Substitutions in a nanobody against a Brevundimonas TonB C-terminal domain-containing protein

The target is a TonB C-terminal domain-containing protein from Brevundimonas.

Target sequence: QRPTQNRGRPAPGQQGAGSAPRATGPQLAALGAQVTPNWNLNCDMPGMDDLVIRVTVRLSADGQIIGTPRLQDTRNDPTWRAASEAMLRALRATSPFTVPDGFQAQEVPFRFETKRQCGNR

Starting nanobody, numbered sequentially like the target: QVQLVESGGGLVQAGGSLRLSCAASGFTFSSNDMHWYRQAPGKEREWVAAISSSGSSTHYADSVKGRFTISRDNAKNTVYLQMNSLKPEDTAVYYCNVNVLIYPYIGVDYWGQGTQVTVSA

Structure prediction before any mutation:
């Protein structure tokens, strides 16, 4: 059953269940920076510079991906599929992530922009 | 504070039309893609449509393609969903959604409270 629409998920850096600390925003951003060097896009595909990939990844305390990363969008157009499949490959290639000391297992709500990735060509 | 307020839902007979609106505030509307989702009772929330920040590209779930049109007015900070040729299976609560970048590579989803659409046979 889907979660209720009432509040959605807590923002990154907020306290989780109980009192366990979560990673800070800058620490989570540093995880995302490890992924983009592995994200290889064909920026000449139509619309490839105009996509935003939302993917939730559960990381273990030592930075391993737990389970399957979850794409938030269910689009199936070819350029979307190319970008999103490349993102899944990039996440796998990045695991294990370099995580800060004391990192606890948690979900990370990544957002990756093809505009930025293609602007770096 | 990010706020999304949907309106325009109601009861309509099959074959009819409705136009949903979502008034947005608390973020830079013109810099963000906007989405519509829906959730029928007992089912998972499903993606319906997306529109790019400029309005230049639109995307639809296969189940609504050709019947629904997403649009936006960046001067009014409003996104619309024109729903034509409605079917009983379109009955759901419809939600407006935005993902806002809060740190590099880290996004947070915001949701409205939803508007009910009921399509009678």
């Amino acid at each position: 059953q889907r979660p209720t629409q009432n509040r959605g998920r807590p923002a990154p850096g907020q306290q989780g269940a109980g009192s366990a600390p979560r990673a800070t925003g800058p620490q989570l951003a540093a995880l995302g920076a490890q992924v983009t060097p592995n994200w290889n896009l064909n920026c000449d595909m139509p619309g490839m510079d105009d996509l935003v990939i939302r993917v939730t990844v559960r990381l273990s305390a030592d930075g391993q991906i737990i389970g399957t990363p979850r794409l938030q969008d269910t689009r199936n157009d070819p350029t979307w599929r190319a970008a999103s499949e490349a993102m899944l490959r990039a996440l796998r290639a990045t695991s294990p992530f370099t995580v800060p000391d004391g990192f606890q297992a948690q979900e990370v709500p990544f957002r990756f922009e093809t505009k930025r990735q293609c602007g770096n060509r | 504070q990010v706020q999304l307020v949907e309106s325009g839902g109601g009861l309509v007979q099959a074959g009819g039309s409705l136009r949903l609106s979502c008034a947005a505030s608390g973020f830079t509307f013109s810099s963000n893609d906007m989405h519509w989702y829906r959730q029928a009772p007992g089912k998972e929330r499903e993606w319906v449509a997306a529109i790019s920040s400029s309005g230049s590209s639109t995307h639809y779930a296969d189940s609504v393609k050709g019947r629904f049109t997403i649009s936006r007015d960046n001067a009014k900070n409003t996104v619309y969903l024109q729903m034509n040729s409605l079917k009983p299976e379109d009955t759901a609560v419809y939600y407006c959604n935005v993902n806002v970048l809060i740190y590099p590579y880290i996004g947070v989803d915001y949701w409205g409270q939803g508007t009910q659409v009921t399509v009678s046979a």

All structures and changes in binding here are computer predictions, not laboratory measurements.

The first round tries S57Q+V108S, and predicted affinity is maintained. In CDR2, S57 hydrogen-bonds to target D50, whereas the longer glutamine only brushes target G47 and D50. In CDR3, serine gives up the contact V108 makes with target P12. Neither loss appears costly, and the starting design remains the incumbent, the best design so far.

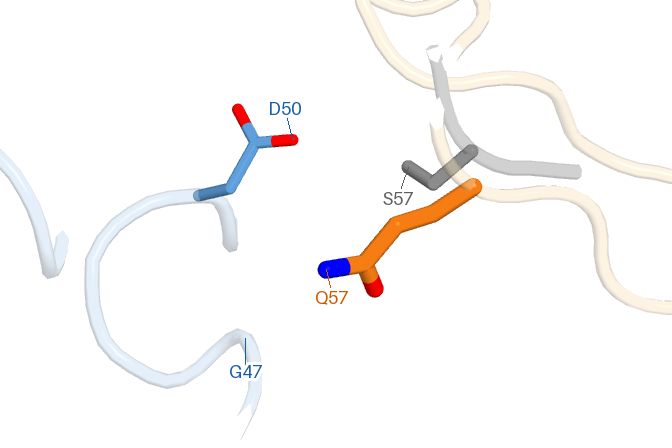
S57Q beside target G47 and D50, with the old side chain gray, the new one orange and target residues blue. These views use one predicted model apiece and draw its polar contacts as dashes; only those that persist from model to model count as bonds in the text.

Calculations indicate that D33E+L101E strongly favors complex formation. In CDR1, D33 only grazes target V52, but glutamate, one methylene longer, forms a salt bridge with target R75. In CDR3, E101 still lies against target R111 and adds a salt bridge to target R116, though it sits near the like-charged target E113. The nanobody's H59 and N99 each lose a hydrogen bond. Pairing acids with arginines plausibly explains the gain, but the two shares cannot be separated here. This variant becomes the incumbent.

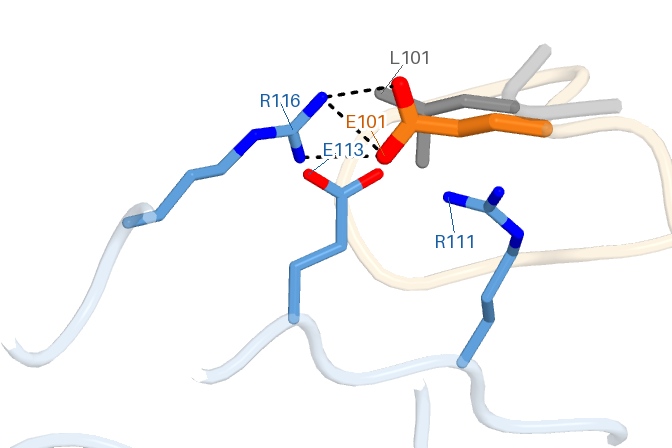
L101E with target R111, E113 and R116.

When Y110F is applied, binding should persist unchanged. Neither ring makes lasting contact with the target from this CDR3 position, so the hydroxyl has no interface role to lose. The nanobody's N99 regains a backbone hydrogen bond to target R111 without evident benefit, and the incumbent stays.

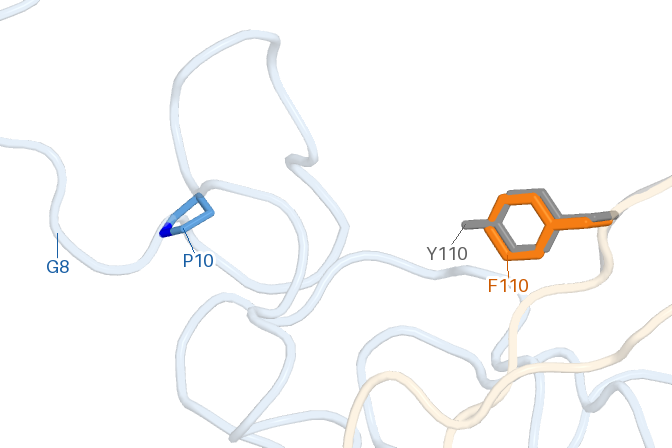
Y110F with target G8 and P10.

The E33I+I106Y variant's predicted affinity decreases sharply. Isoleucine at 33 trades the salt bridge to target R75 for nonpolar contact with target L51 and V52. In CDR3, I106 nestles against target L28 and F110, while the bulkier tyrosine touches L28 and P109 instead. The nanobody shifts, and its H35 and N97 lose their contacts with target R54. The lost charge, the extra bulk or both could be responsible, and neither substitution is kept.

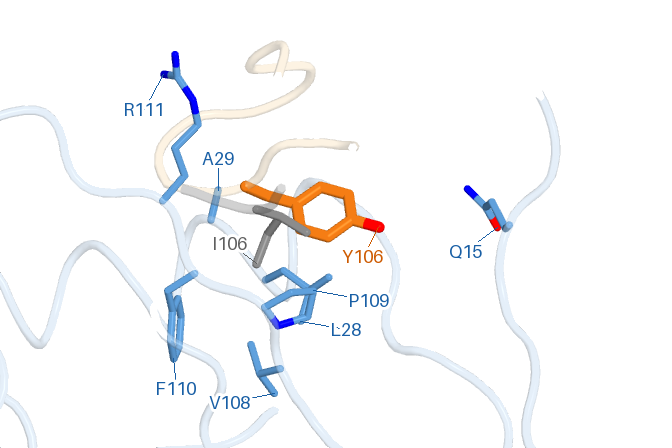
I106Y with target L28, P109 and F110.

Calculations suggest that H59E+E101W strongly disfavors the complex. In the incumbent, H59 of CDR2 rests against target R75 and hydrogen-bonds to target D77, while E101 pairs with target R116. An acid near D77 might be repelled, and tryptophan might crowd target R111. These are guesses, because the variant cannot be placed reliably on the target. The incumbent stands.

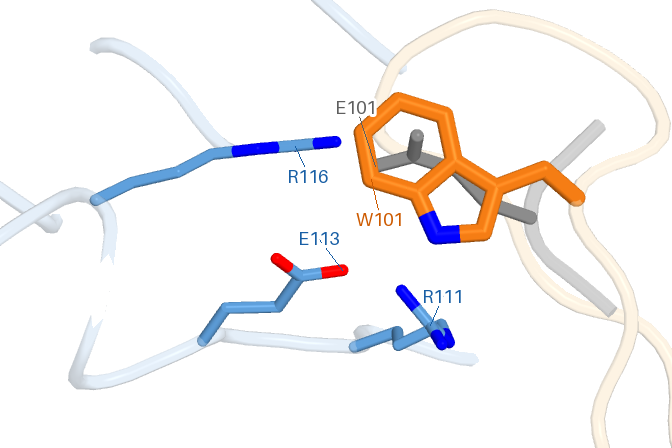
E101W, laid onto the earlier design's pose, with target R111, E113 and R116.

With E101Q, modelled binding stays about the same. Glutamine preserves the side chain's shape and its contact with target R111, while removing both the attraction to target R116 and the repulsion from target E113. The two effects may cancel. A charge at 101 thus seems dispensable, which hints that E33 matters to the earlier gain. The incumbent retains E101.

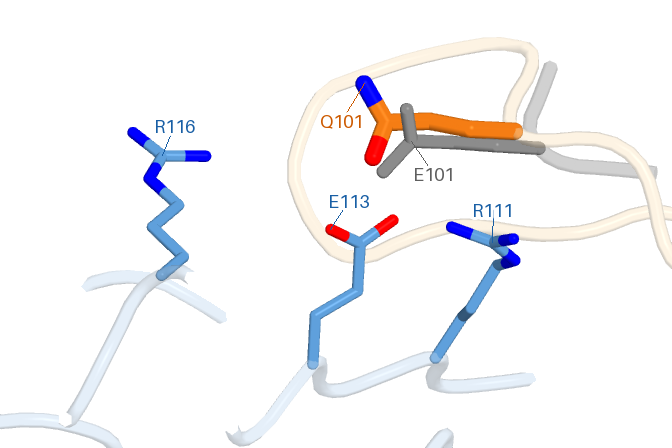
E101Q with target R111, E113 and R116.

The S56R variant's predicted affinity increases. This CDR2 serine scarcely reaches target D50, but the long, positive arginine lies against D50 and forms salt bridges with both it and target D49. The nanobody's S52 and the backbone of S57 also gain hydrogen bonds to D50, and its N32 gains one to target R111, although framework Y37 loses one to target Q72. Complementing the acidic patch probably helps settle CDR2, and this variant becomes the incumbent.

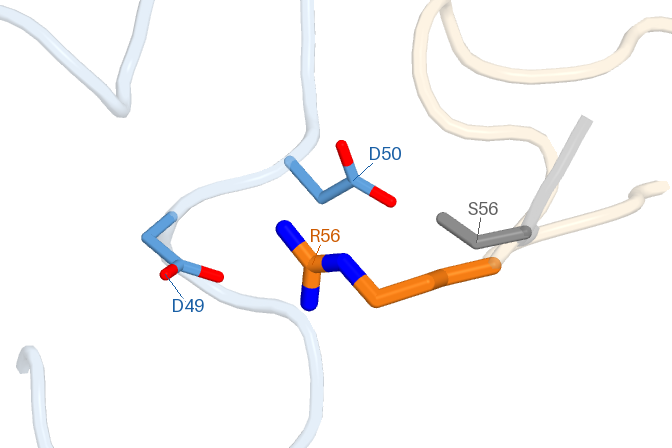
S56R with target D49 and D50.

Calculations indicate that E101I+Y103D disfavors complex formation. Isoleucine keeps the contact with target R111 but cannot pair with target R116. In CDR3, Y103 covers G25 and P26 at the start of a target helix, whereas aspartate reaches only G25. A small charged group is a poor replacement for a ring lying on proline, though isoleucine may share the blame. Both substitutions are dropped.

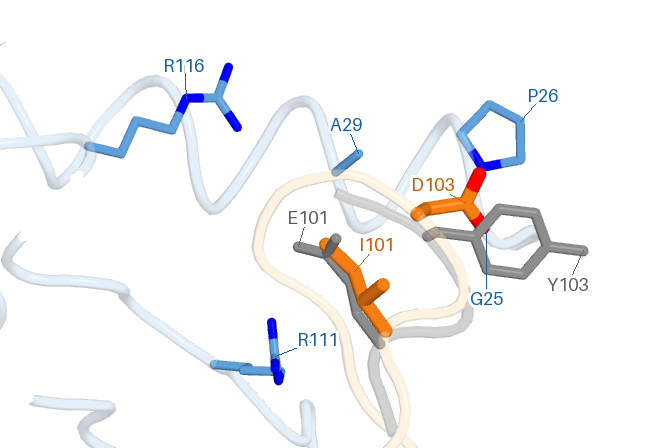
Y103D and E101I with target G25, P26, R111 and R116.

When Y103H is applied, binding should hold steady. Histidine also touches target G25 without P26, so losing the proline contact is unlikely to explain the previous result by itself. A flat, largely uncharged ring may be enough here. The incumbent keeps Y103.

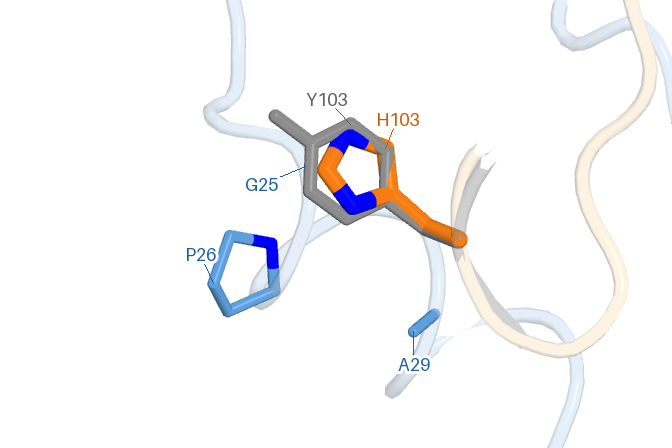
Y103H with target G25, P26 and A29.

The G107L variant's predicted affinity falls steeply. G107 in CDR3 makes a backbone-to-backbone hydrogen bond with P109 on a target strand. Leucine preserves it and adds contacts with target R54, P109, F110 and R111, while the nanobody's N99 loses its backbone bond to R111. More contact need not mean a better fit: the loop may need glycine's small size or flexibility to sit against this strand. G107 stays.

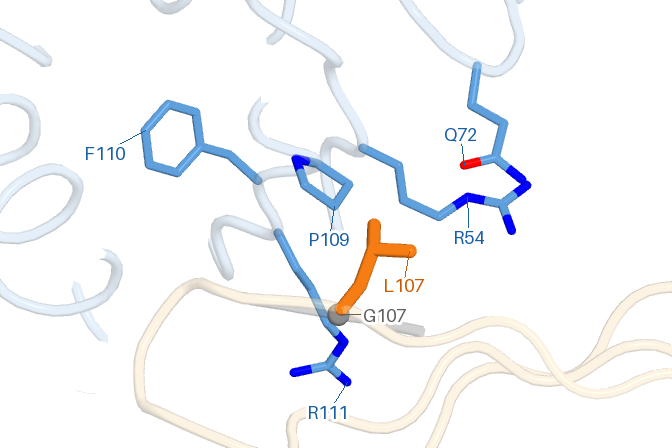
G107L with target R54, P109, F110 and R111.

Calculations find S53D+I102L neutral toward complex formation. In CDR2, S53 lightly touches target K115. Aspartate makes this a salt bridge but also brings negative charge close to target D50, which may offset the benefit. At CDR3 position 102, neither isoleucine nor leucine engages the target consistently. The incumbent is unchanged.

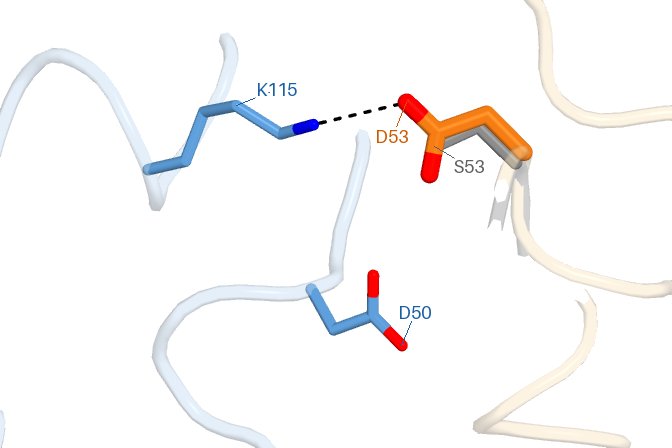
S53D with target D50 and K115.

With S53N+N97K, binding should weaken greatly. Asparagine at 53 only skims target D50 and K115. At the base of CDR3, N97 hydrogen-bonds to target R54, and lysine replaces that bond with a positive charge beside the arginine. The nanobody's H35 and Y37 also lose R54, and its W47 loses target D73. Repulsion from R54 is the likeliest cause, although N97K is not tested alone. The pair is set aside.

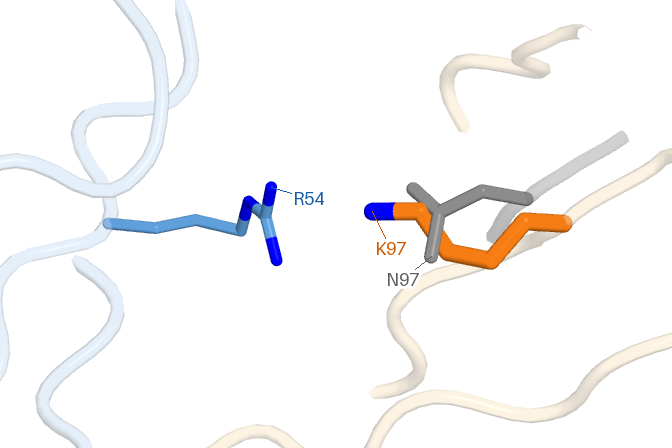
N97K with target R54.

The S57T+N99S variant's predicted affinity rises. Threonine retains a hydroxyl and the side-chain contacts with target D50, though the backbone bond from position 57 goes. In CDR3, the shorter S99 gives up asparagine's side-chain hydrogen bond to target R111, but keeps the backbone bond and still rests against target R54. The nanobody's Y37 and H59 regain hydrogen bonds to target Q72 and D77, respectively. The local contacts do not explain the gain, which may reflect better overall seating. Both substitutions enter the incumbent.

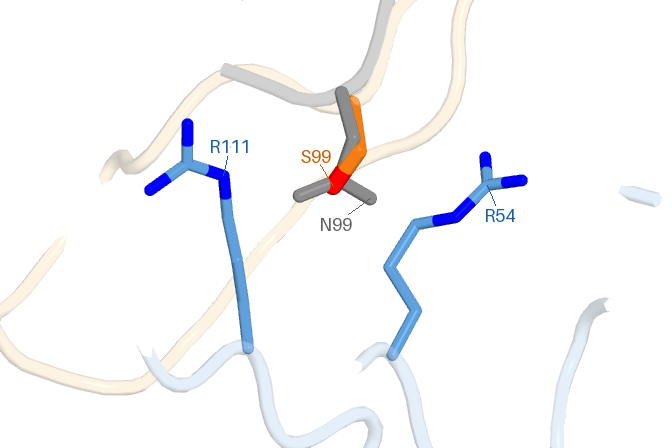
N99S with target R54 and R111.

Calculations indicate that V100F strongly disfavors complex formation. V100 in CDR3 is only marginally in touch with target R111. Phenylalanine instead meets target G25 and P26, and the nanobody changes position, losing hydrogen bonds from its N32, Y37 and H59. The large ring seems to win a local contact at the expense of the wider fit, and V100 is retained.

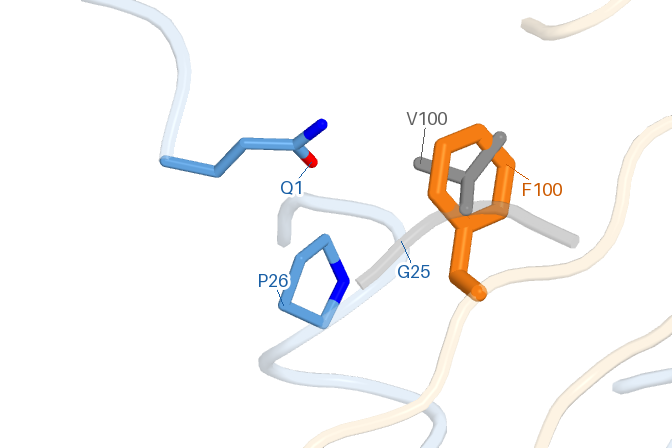
V100F with target G25 and P26, the old binder laid onto the new pose.

When A50Q+D109G is applied, binding should weaken markedly. In CDR2, glutamine gains a hydrogen bond to target R75, which A50 hardly touches. In CDR3, glycine removes D109's salt bridge to target R54 and its hydrogen bond to target Q72. The pose moves, and the nanobody's E33 loses R75 and ends up near the acidic target D73. Removing an anchor and crowding R75 are both plausible causes. The incumbent stays.

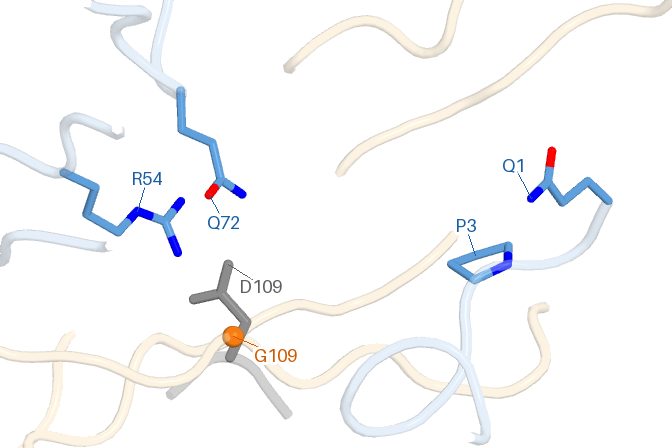
D109G with target R54 and Q72.

The I106W+G107E variant's predicted affinity drops sharply. Tryptophan contacts target R9, G25 and L28 but loses target F110. Glutamate forms salt bridges with target R54 and R111, yet the backbone bond to target P109 disappears, as does the bond from the nanobody's N32 to R111. Even well-matched charges apparently cannot make up for disturbing this stretch of CDR3, and neither substitution is adopted.

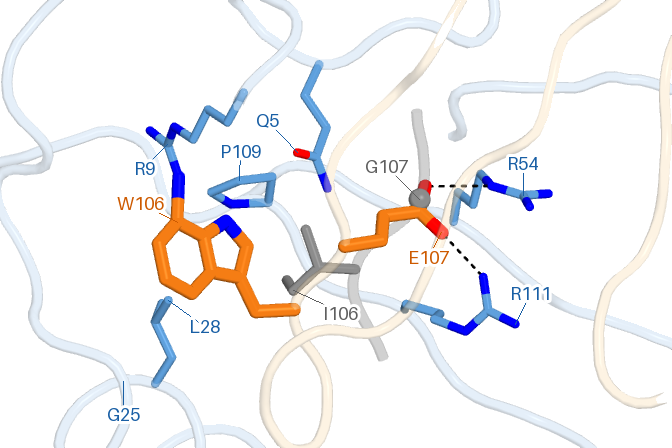
I106W and G107E with target L28, R54, P109 and R111.

Calculations show S54G to be neutral toward complex formation. This CDR2 serine makes only glancing contact with target D50, and glycine makes none that lasts, so little appears to be at stake. The incumbent keeps S54.

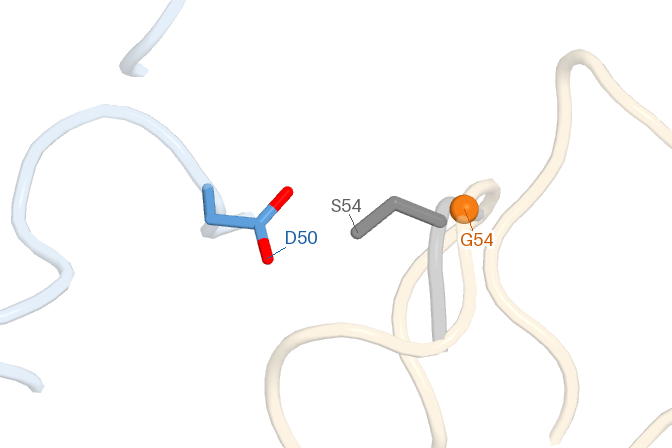
S54G with target D50.

With I106W alone, binding is expected to weaken. Like tyrosine earlier, tryptophan touches target L28 and P109 instead of L28 and F110, and the nanobody's G107 loses its backbone bond to P109. A large ring probably fits poorly between the target's helix and strand. The decline is smaller than with I106W+G107E, suggesting that glutamate adds a penalty of its own. I106 stays.

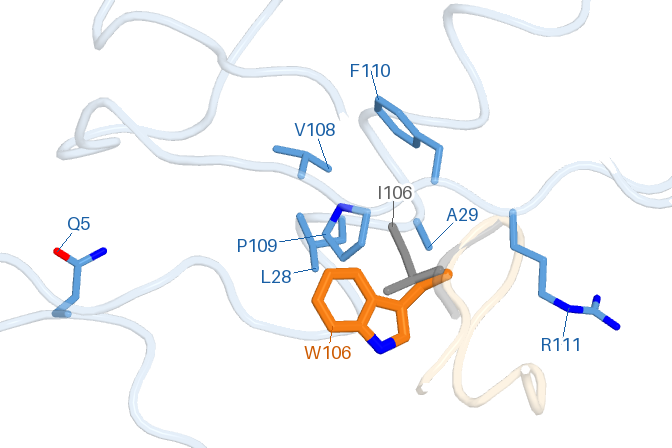
I106W with target L28, P109 and F110.

The best design overall carries D33E+S56R+S57T+N99S+L101E. It is predicted to bind far better than the starting nanobody, with a confidently modelled interface.

Its sequence is: QVQLVESGGGLVQAGGSLRLSCAASGFTFSSNEMHWYRQAPGKEREWVAAISSSGRTTHYADSVKGRFTISRDNAKNTVYLQMNSLKPEDTAVYYCNVSVEIYPYIGVDYWGQGTQVTVSA

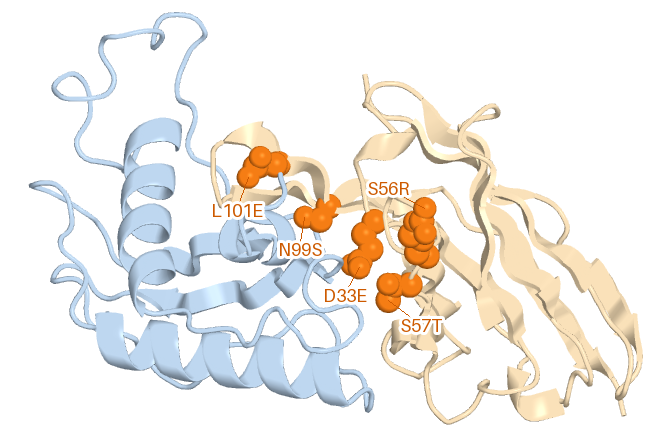
The final complex, with the target pale blue, the nanobody pale orange and side chains that differ from the start as orange spheres.

Against this target, the predictions favor polar and acidic partners for its arginines. Target R54 is held by the nanobody's H35, Y37, N97, S99 and D109, and target R75 by its E33, W47 and H59. The target's acidic D49 and D50 suit small hydroxyl-bearing residues at nanobody positions 52 and 57 and arginine at 56, although R56's salt bridges are not among the final model's contacts. Nanobody position 101 accepts glutamate or glutamine against target R111.

The predictions also favor a closely fitted CDR3. Its tyrosine or histidine at 103, P104 and Y105 lie along the target helix, I106 fits against target L28 and F110, and the backbones of Y105 and G107 pair with the target strand. Nanobody positions 53, 54, 102, 108 and 110 appear tolerant of modest changes. The things to avoid are large rings at nanobody positions 100 and 106, replacing G107 with a bulky or charged residue and, judging from paired substitutions, placing a positive charge at 97 or removing the acids at 33 and 109.